# Side-chain substitutions in a nanobody directed at a RelE/ParE family toxin

The site on this type II toxin-antitoxin system RelE/ParE family toxin is a largely helical surface where aliphatic and aromatic side chains lie among charged and polar ones. A binder must cover the nonpolar groups without depriving their polar neighbours of water or hydrogen-bond partners. The binder here is a nanobody (VHH), with three variable loops, CDR1 to CDR3, on a framework. All structures and reported effects are computed, not measured.

Target sequence: MPHRVIYQPKAEDDLQKIITYIIERSGSAETAYQYVDRIKVFCDSFVTFPRRGTKRDDLRPGLRITNFERRVTIAFTVVNEIIFIARIFYAGRDVDRYFYEPLNDSEHDG

Starting nanobody: EVQLVESGGGVVQPGGSLRLSCVASRILVSRRIMAWYRQTPGNQRDWLATILISGRTYYADSVKGRFTVSRDNAKNTVYLQMNSLRPEDTALYYCRDETGFYWGQGTLVTVSS

Predicted complex (target, then binder):
Amino acid sequence: MPHRVIYQPKAEDDLQKIITYIIERSGSAETAYQYVDRIKVFCDSFVTFPRRGTKRDDLRPGLRITNFERRVTIAFTVVNEIIFIARIFYAGRDVDRYFYEPLNDSEHDG
Amino acid sequence: EVQLVESGGGVVQPGGSLRLSCVASRILVSRRIMAWYRQTPGNQRDWLATILISGRTYYADSVKGRFTVSRDNAKNTVYLQMNSLRPEDTALYYCRDETGFYWGQGTLVTVSS
Repeated sequence: MPHRVIYQPKAEDDLQKIITYIIERSGSAETAYQYVDRIKVFCDSFVTFPRRGTKRDDLRPGLRITNFERRVTIAFTVVNEIIFIARIFYAGRDVDRYFYEPLNDSEHDG
Repeated sequence: EVQLVESGGGVVQPGGSLRLSCVASRILVSRRIMAWYRQTPGNQRDWLATILISGRTYYADSVKGRFTVSRDNAKNTVYLQMNSLRPEDTALYYCRDETGFYWGQGTLVTVSS
């Protein structure tokens, strides 16, 4: 199979947090897995439509961002026909905050 | 590539017990949310039990009190202890890595009355 979707370690950690959160809020592991499976199906579609979403080279060269059902933001890159899922943000988290560090402490060094 | 290999299935009488094993390669079960599912012909796979990275466990109502999920991190193995088996427990049983979306090939359990 020439097309692959690879979840980077931080994206796998993000998915663990999403699963745990949904289980705690709903009381249902099955609900959490069904939701995350729908995220997976959505990400699998990137092999067919790798140009989807918005380029955010300002955040990281080659980065693309798209939303799943308005509540999930998926950050990914495409390298040699492989889709790398970098992060999966749940519940409207600000993508910009995740890719930019505040400049407060480092500006005051020396 | 990640592989999950289930074993321990077989034929057992109603009221009997079986212990299923799922040996993982290229992932650490200690760092994954792992689950057990089963499937009967013509139906979707049904979730049965989950073990979180913390070791906390969750069960479907149909198996709660009869099935126990556990793991041995040194052997990189997840277990499903099945007690008080019933004919309706007859199915293919699958292990799954919930965060990597990997499935095993399944092990058959037959409970014959």

Residues are numbered sequentially along each chain, not by an antibody scheme. In the starting model, the nanobody's CDR1 meets target Glu12, Gln16 and Ile19, while CDR2 and framework Trp47 together reach target Gln16, Ile23, Ala29 and Tyr33. CDR3 stretches from target Tyr7 to Lys40. Each trial is compared with the parent, the best design up to that point.

## 1. F101S

The bottom line on F101S is poorer predicted binding. In the parent, Phe101 of CDR3 rests against target Tyr7, Leu15, Val36 and Lys40. With serine, the complex cannot be modelled with confidence. A small hydroxyl side chain presumably leaves uncovered the nonpolar patch that the ring occupies. The parent is kept.

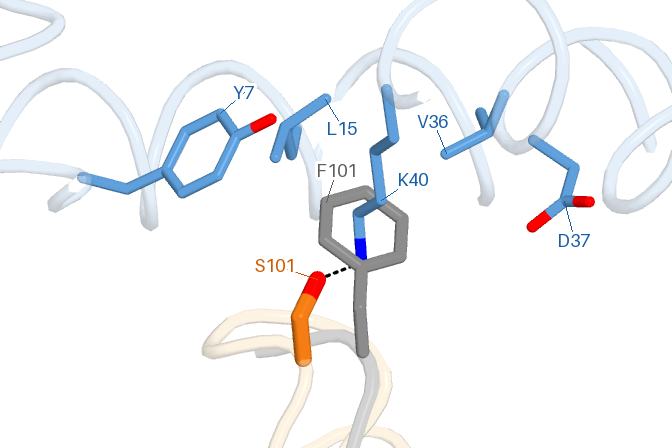
F101S near target Tyr7, Leu15, Val36 and Lys40, with the old side chain gray, the new one orange and target residues blue. Each close-up shows one of several predicted models, with close polar atoms joined by dashes; the text counts only contacts that most of the models share.

## 2. T99V

In terms of predicted binding, T99V is a large improvement over the parent. Thr99 of CDR3 contacts target Gln16, whereas valine also reaches target Glu12 and Leu15. The backbone of Ile33 in CDR1 gains a hydrogen bond to target Gln16. Valine has the shape of threonine with a methyl in place of the hydroxyl, which may suit the leucine neighbour in this arrangement of the loop. The variant becomes the parent.

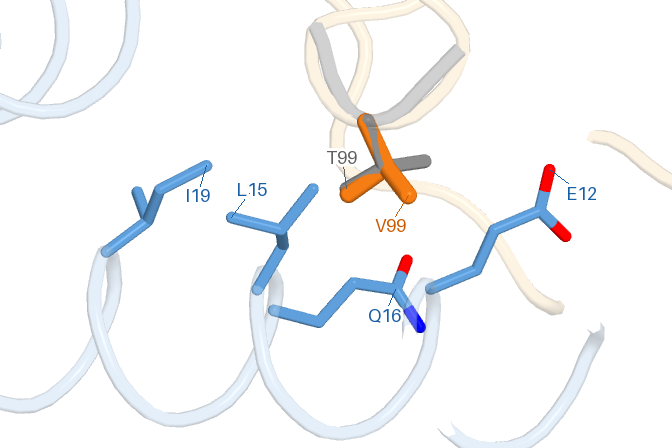
T99V beside target Glu12, Leu15, Gln16 and Ile19.

## 3. T50W/V99K

T50W/V99K pushes predicted binding sharply downward. In the parent, Thr50 of CDR2 lies against target Tyr33 and hydrogen-bonds to it, while Val99 touches target Glu12, Leu15 and Gln16. The variant has no reliable modelled placement. Tryptophan may be too bulky beside the tyrosine, and lysine brings length and charge to a partly nonpolar spot, but their effects cannot be separated. Neither is retained.

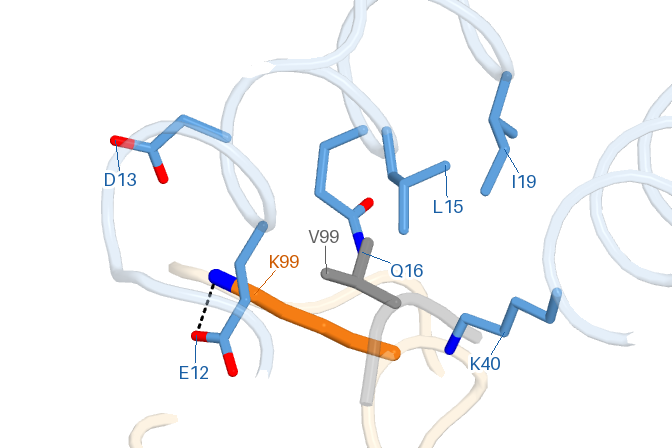
V99K among target Glu12, Leu15, Gln16, Ile19 and Lys40.

## 4. F101L

According to the prediction, the F101L variant binds the target less well than the parent. Leucine keeps the contact with target Lys40 but gives up those with Tyr7, Leu15 and Val36. Hydrophobicity alone therefore seems insufficient at position 101, and the reach and flat face of the ring probably matter. Phe101 stays.

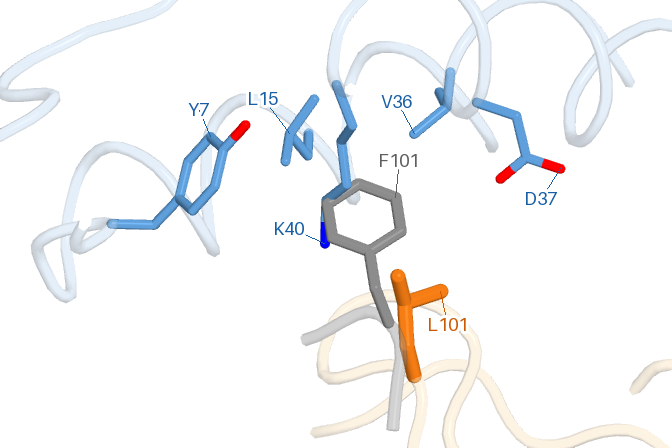
F101L near target Tyr7, Leu15, Val36 and Lys40.

## 5. R96G

The net result of R96G is much poorer predicted binding. Arg96 of CDR3 forms a salt bridge with target Asp37, and glycine makes no lasting contact. The backbone of the nanobody's Glu98 gains a hydrogen bond to target Lys40, but its Phe101 loses target Leu15 and Val36. These wider changes suggest that arginine helps to position the loop, in addition to supplying a charge. The substitution is discarded.

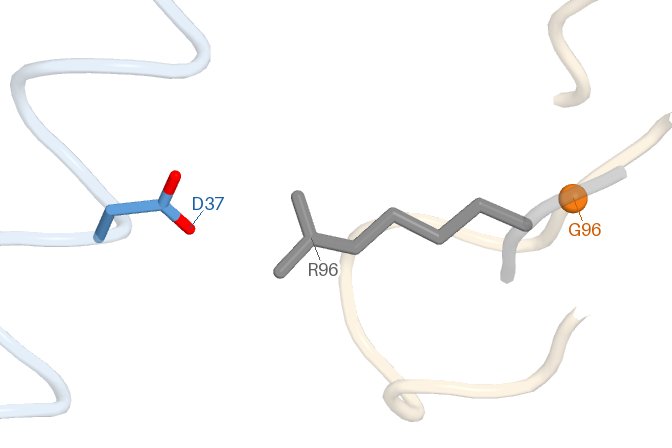
R96G opposite target Asp37.

## 6. I53S/E98G

For predicted binding, I53S/E98G is an improvement over the parent. Ile53 of CDR2 touches target Gln16, while serine has no persistent partner. Glu98 of CDR3 lies against target Tyr33, while glycine only grazes Ile19 and Tyr33.

The neighbouring contacts reorganize. The nanobody's Val99 trades target Glu12 for Ile19 and gains a backbone hydrogen bond to target Lys40, and its Phe101 picks up target Glu12. The salt bridge from Arg96 to target Asp37 is lost, as is a hydrogen bond from the nanobody's Arg31 backbone to target Gln16. Glycine may let CDR3 settle more closely, although this trial cannot divide the credit between the substitutions. Both are carried forward.

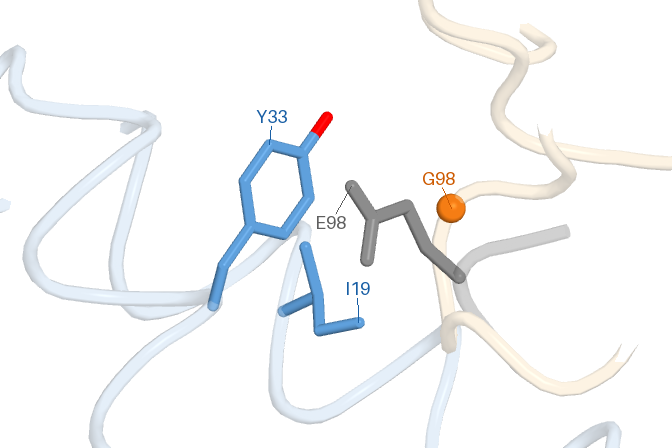
E98G beside target Ile19 and Tyr33.

## 7. G98L

G98L moves predicted binding downward. Leucine makes firmer contact than glycine, against target Tyr33 and Val36. The nanobody's Phe101 regains target Val36, and its Arg31 and Arg96 recover their bonds to target Gln16 and Asp37. However, Val99 loses target Ile19 and its backbone bond to target Lys40, and Phe101 loses target Glu12. A side chain at position 98 appears to return the loop to its earlier arrangement, at a cost that the added contacts do not repay. Gly98 stays.

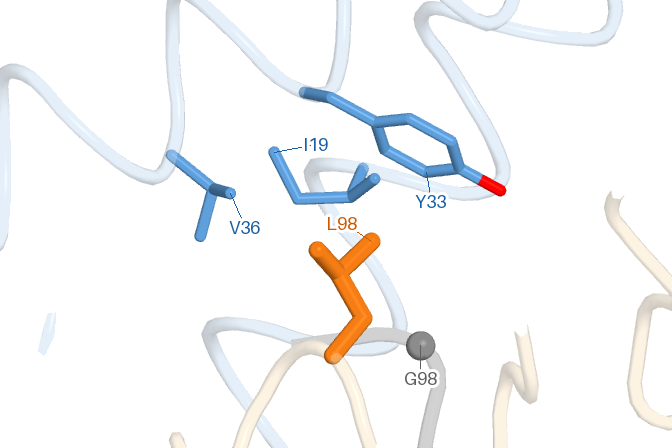
G98L beside target Ile19, Tyr33 and Val36.

## 8. R96A/F101E

The R96A/F101E variant is predicted to bind less well than the parent. Arg96 now leans on target Tyr33, a contact that alanine does not sustain. Glutamate at position 101 forms a salt bridge with target Lys40, but it sits close to the like charge of target Glu12 and lacks the ring's contacts with target Tyr7 and Leu15. Repulsion and lost nonpolar contact are both plausible costs, and either substitution may contribute. The parent is unchanged.

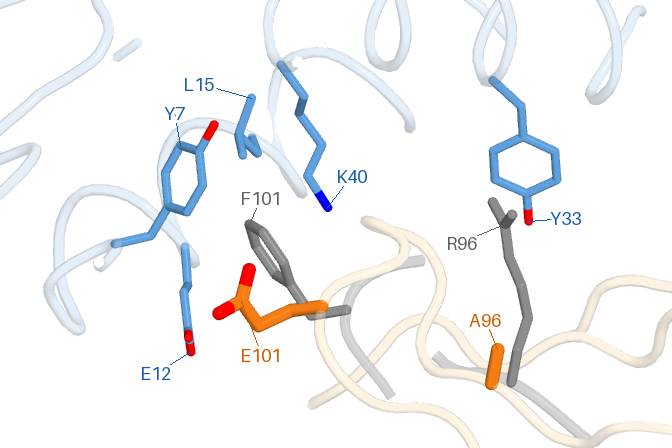
R96A/F101E with target Tyr7, Glu12, Leu15, Tyr33 and Lys40.

## 9. V99T

The overall effect of V99T is improved predicted binding. Threonine gives up valine's contacts with target Leu15 and Ile19 but keeps Gln16 and the backbone hydrogen bond to Lys40. The nanobody's Asp97 gains a hydrogen bond to target Gln16, and its Ile33 side chain trades target Gln16 for Thr20.

This reverses trial 2, but in a parent that now carries Ser53 and Gly98. The polar threonine may better suit the hydrogen bonding around target Gln16 in the rearranged loop, so the preference at position 99 appears to depend on its surroundings. The variant becomes the parent.

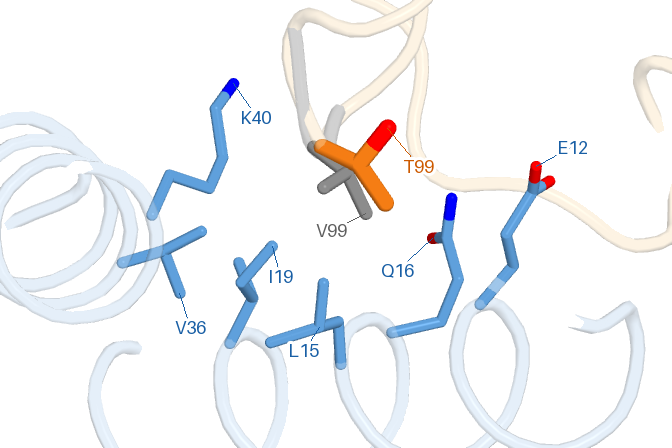
V99T among target Leu15, Gln16, Ile19 and Lys40.

## 10. A35M/T50V

In terms of predicted binding, A35M/T50V is a large step backward. Ala35 of CDR1 sits against target Tyr33, whereas methionine only brushes target Ala29. Valine at position 50 keeps threonine's contact with target Ala29 but cannot hydrogen-bond to Tyr33. The nanobody's Trp47 also loses target Glu30, and its Asp97 loses target Gln16, although Arg32 and Ile33 of CDR1 now touch that glutamine. Both substitutions remove an interaction with the tyrosine, which may explain their joint cost. Neither is retained.

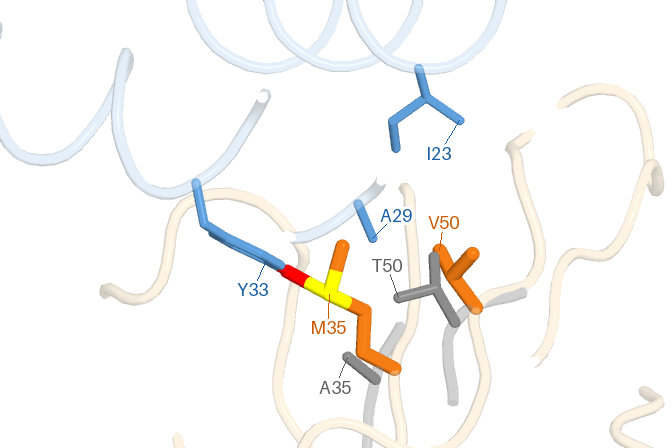
A35M/T50V near target Ile23, Ala29 and Tyr33.

## 11. T99H

T99H drives predicted binding steeply downward. Histidine keeps the backbone bond to target Lys40 but contacts Glu12 instead of Gln16. The nanobody's Asp97 loses its bond to target Gln16, its Tyr102 loses target Glu12, and its Trp47 loses target Glu30. Its Arg31 bonds to target Gln16 again, and its Arg96 regains target Asp37 while approaching the like charge of Lys40. The ring is probably a poor fit where compact, branched side chains are accommodated. Thr99 stays.

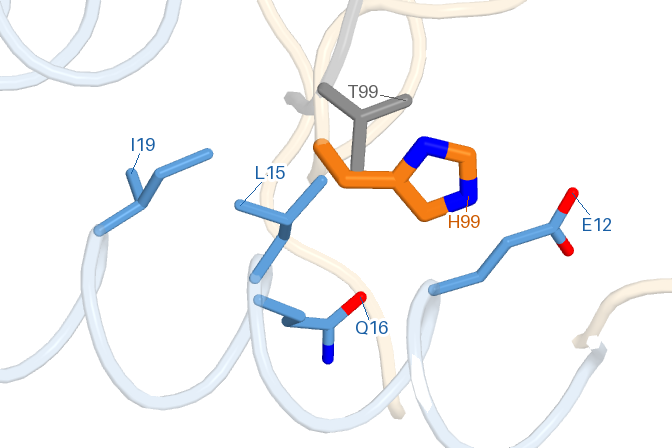
T99H beside target Glu12, Leu15, Gln16 and Ile19.

## 12. G98N/T99I

According to the prediction, G98N/T99I binds far less well than the parent. Asparagine lies against target Tyr33, which glycine only skims. Isoleucine touches target Glu12 and Gln16 but lacks threonine's backbone bond to Lys40. In CDR1, Ile33 loses target Thr20 and its backbone bond to target Gln16, and Ala35 loses target Tyr33. The salt bridge from Arg96 to target Asp37 returns. Added bulk in CDR3 may displace CDR1 as well, though neither substitution can be singled out. Both are discarded.

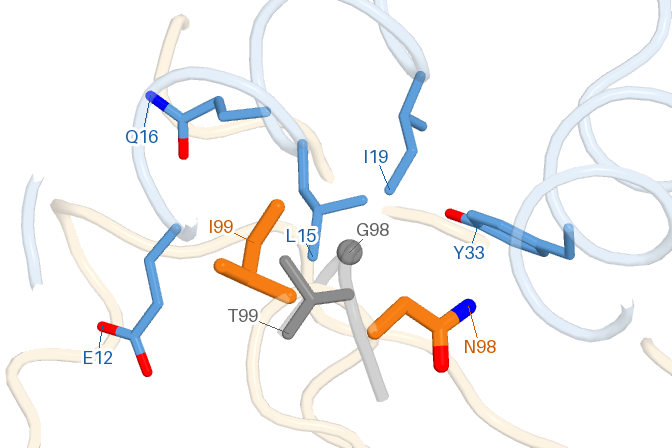
G98N/T99I with target Glu12, Gln16, Ile19 and Tyr33.

## 13. L52M

On balance, L52M leaves predicted binding about the same. Leu52 of CDR2 contacts target Ile23, and methionine keeps that contact while extending to Thr20. The nanobody's Arg32 also comes to touch target Gln16. Either nonpolar side chain seems adequate to cover the isoleucine, and the extra contacts bring no clear benefit. Leu52 stays.

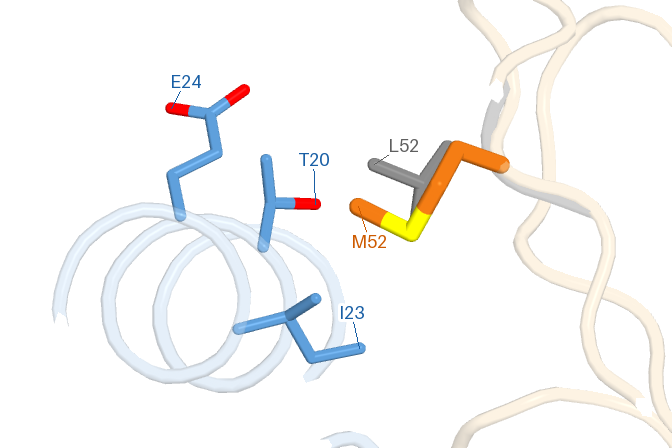
L52M near target Thr20, Ile23 and Glu24.

## 14. Y58V

For predicted binding, Y58V is neither a clear gain nor a clear loss. Tyr58 of CDR2 rests on target Ile23, while the shorter valine makes only glancing contact with Ile23 and Ala29. The nanobody's Arg32 and Ile33 gain contact with target Gln16. Its Ile33, Ala35 and Asp97 lose their respective links to target Thr20, Tyr33 and Gln16. The ring appears dispensable, but the contacts do not explain why these losses cost so little here. The parent is kept.

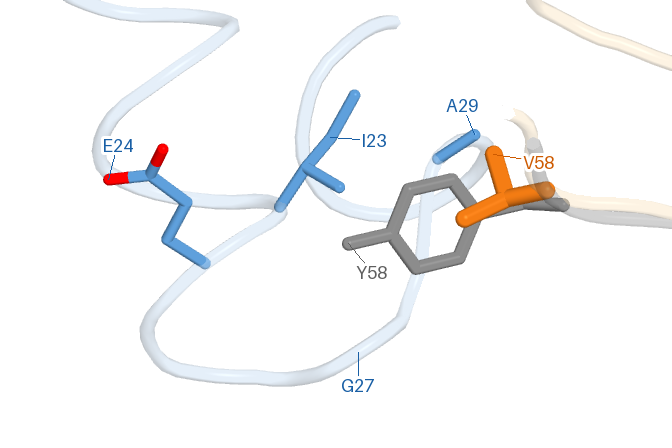
Y58V near target Ile23, Glu24, Gly27 and Ala29.

## 15. F101N

F101N sends predicted binding sharply downward. Phe101 spans target Tyr7, Glu12, Leu15 and Lys40 in this parent, and with asparagine the binding geometry becomes uncertain. As with serine, a small polar side chain probably cannot replace the broad nonpolar surface of the ring. The substitution is discarded.

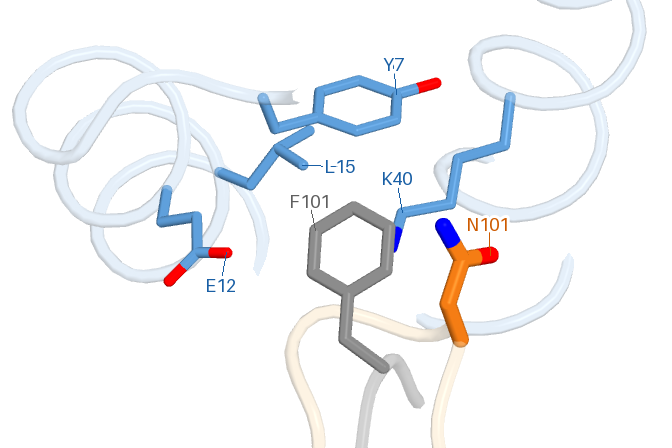
F101N near target Tyr7, Glu12, Leu15 and Lys40.

## 16. G98F

The G98F variant is predicted to bind far less well than the parent. The ring presses against target Ile19 and Tyr33, which glycine scarcely reaches, and the nanobody's Phe101 gains target Val36. Its Ile33 shifts from target Thr20 to Gln16, its Trp47 loses target Glu30, and its Asp97 loses the bond to target Gln16. As with leucine, filling this space seems to disturb the surrounding fit, even though the neighbours suit a hydrophobic group. Gly98 stays.

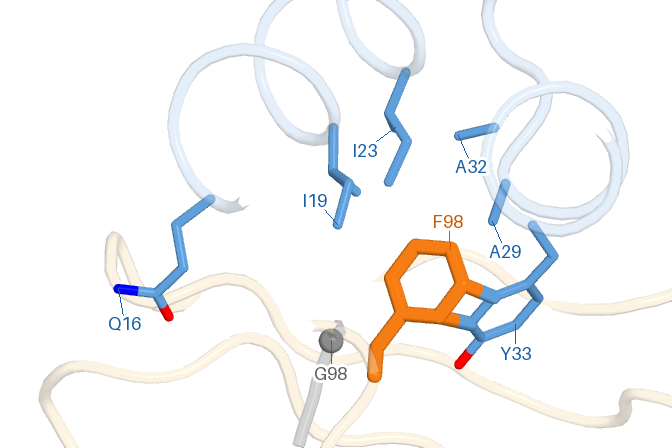
G98F among target Gln16, Ile19, Ile23, Ala29 and Tyr33.

## 17. Y58M/G98I

The bottom line on Y58M/G98I is much poorer predicted binding. Methionine preserves the tyrosine's contact with target Ile23, and isoleucine adds firm contact with target Ile19 and Tyr33. As in trial 12, the nanobody's Ile33 loses target Thr20 and its backbone bond to target Gln16, while its Ala35 loses target Tyr33. The bonds from its Arg31 and Arg96 to target Gln16 and Asp37 reappear. The earlier single substitutions make position 98 the likelier cause, although it is not isolated here. Neither substitution is retained.

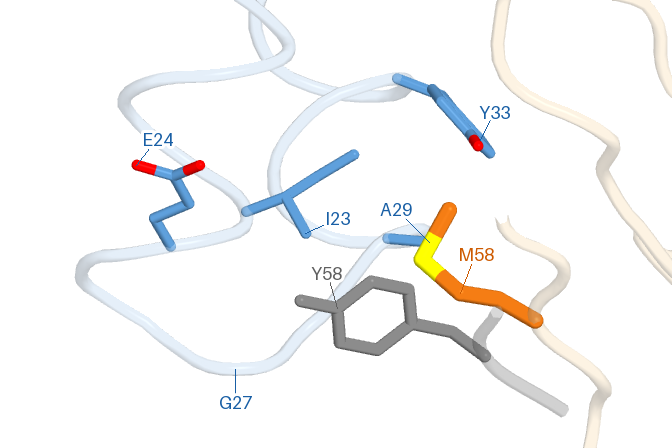
Y58M near target Ile23, Glu24, Ala29 and Tyr33.

## 18. Y58N/F101L

In terms of predicted binding, Y58N/F101L is a step backward from the parent. Asparagine loses the tyrosine's contact with target Ile23 and only brushes Ala29. Leucine keeps target Tyr7 and Glu12 but, unlike phenylalanine, misses Leu15 and Lys40. F101L alone is unfavorable in trial 4, so it probably contributes here, while the share due to Y58N is unknown. The parent is kept.

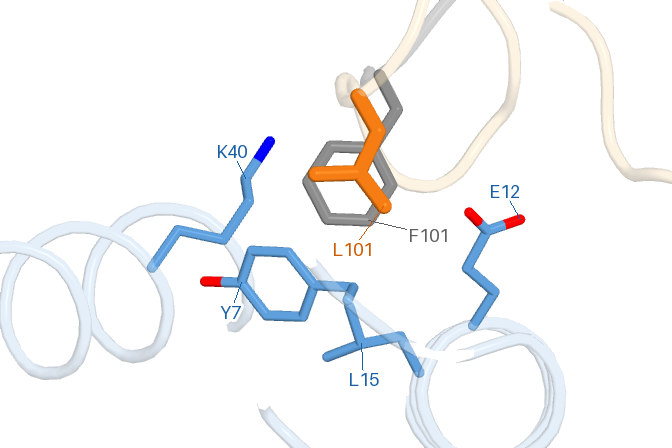
F101L near target Tyr7, Glu12, Leu15 and Lys40.

## Final design and requirements of the site

The best design is the variant from trial 9. It differs from the start only by I53S/E98G, since position 99 has returned to threonine. Its interface is modelled with confidence, and it is predicted to bind far better than the starting nanobody.

Final nanobody: EVQLVESGGGVVQPGGSLRLSCVASRILVSRRIMAWYRQTPGNQRDWLATILSSGRTYYADSVKGRFTVSRDNAKNTVYLQMNSLRPEDTALYYCRDGTGFYWGQGTLVTVSS

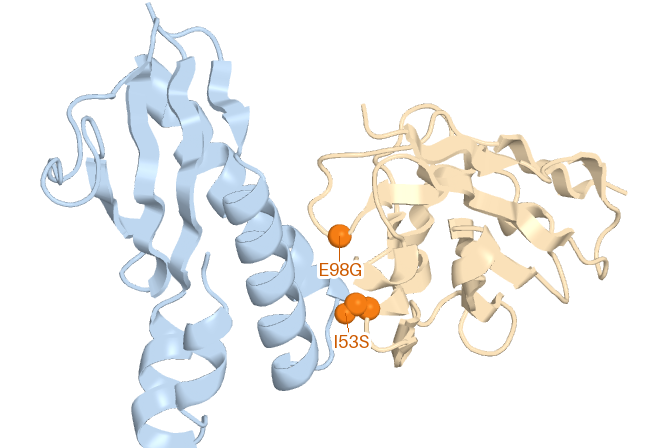
The final complex, with the target pale blue, the nanobody pale orange and side chains that differ from the start as orange spheres.

The predictions favor a CDR3 with phenylalanine at position 101, covering target Tyr7 and Leu15 between Glu12 and Lys40. They favor glycine at 98, which apparently leaves room for the backbone at 99 to bond to target Lys40. Position 99 suits a compact, branched residue, with threonine preferred to valine once Ser53 and Gly98 are present. Arginine is favored over glycine at 96, yet its salt bridge to target Asp37 is absent from the best design and returns in several poorer ones.

Target Tyr33 is enclosed by the nanobody's Ile33, Ala35, Trp47, Thr50 and Arg96. The predictions favor keeping a small residue at 35 and a hydroxyl at 50, though these positions are tested only in paired substitutions. Target Gln16 hydrogen-bonds to the nanobody's Asp97 and Ile33 backbone. The nanobody's Arg32 and Tyr102 engage target Glu12, and its Arg56 pairs with target Glu24, but none of these polar partners is varied. Beside target Ile23, positions 52 and 58 are more tolerant, accepting methionine and valine respectively.

The predictions weigh against smaller or polar replacements for Phe101, larger residues at 98, and histidine at 99. On this surface they favor preserving the fit of the whole loop over adding a local contact or salt bridge that displaces its neighbours.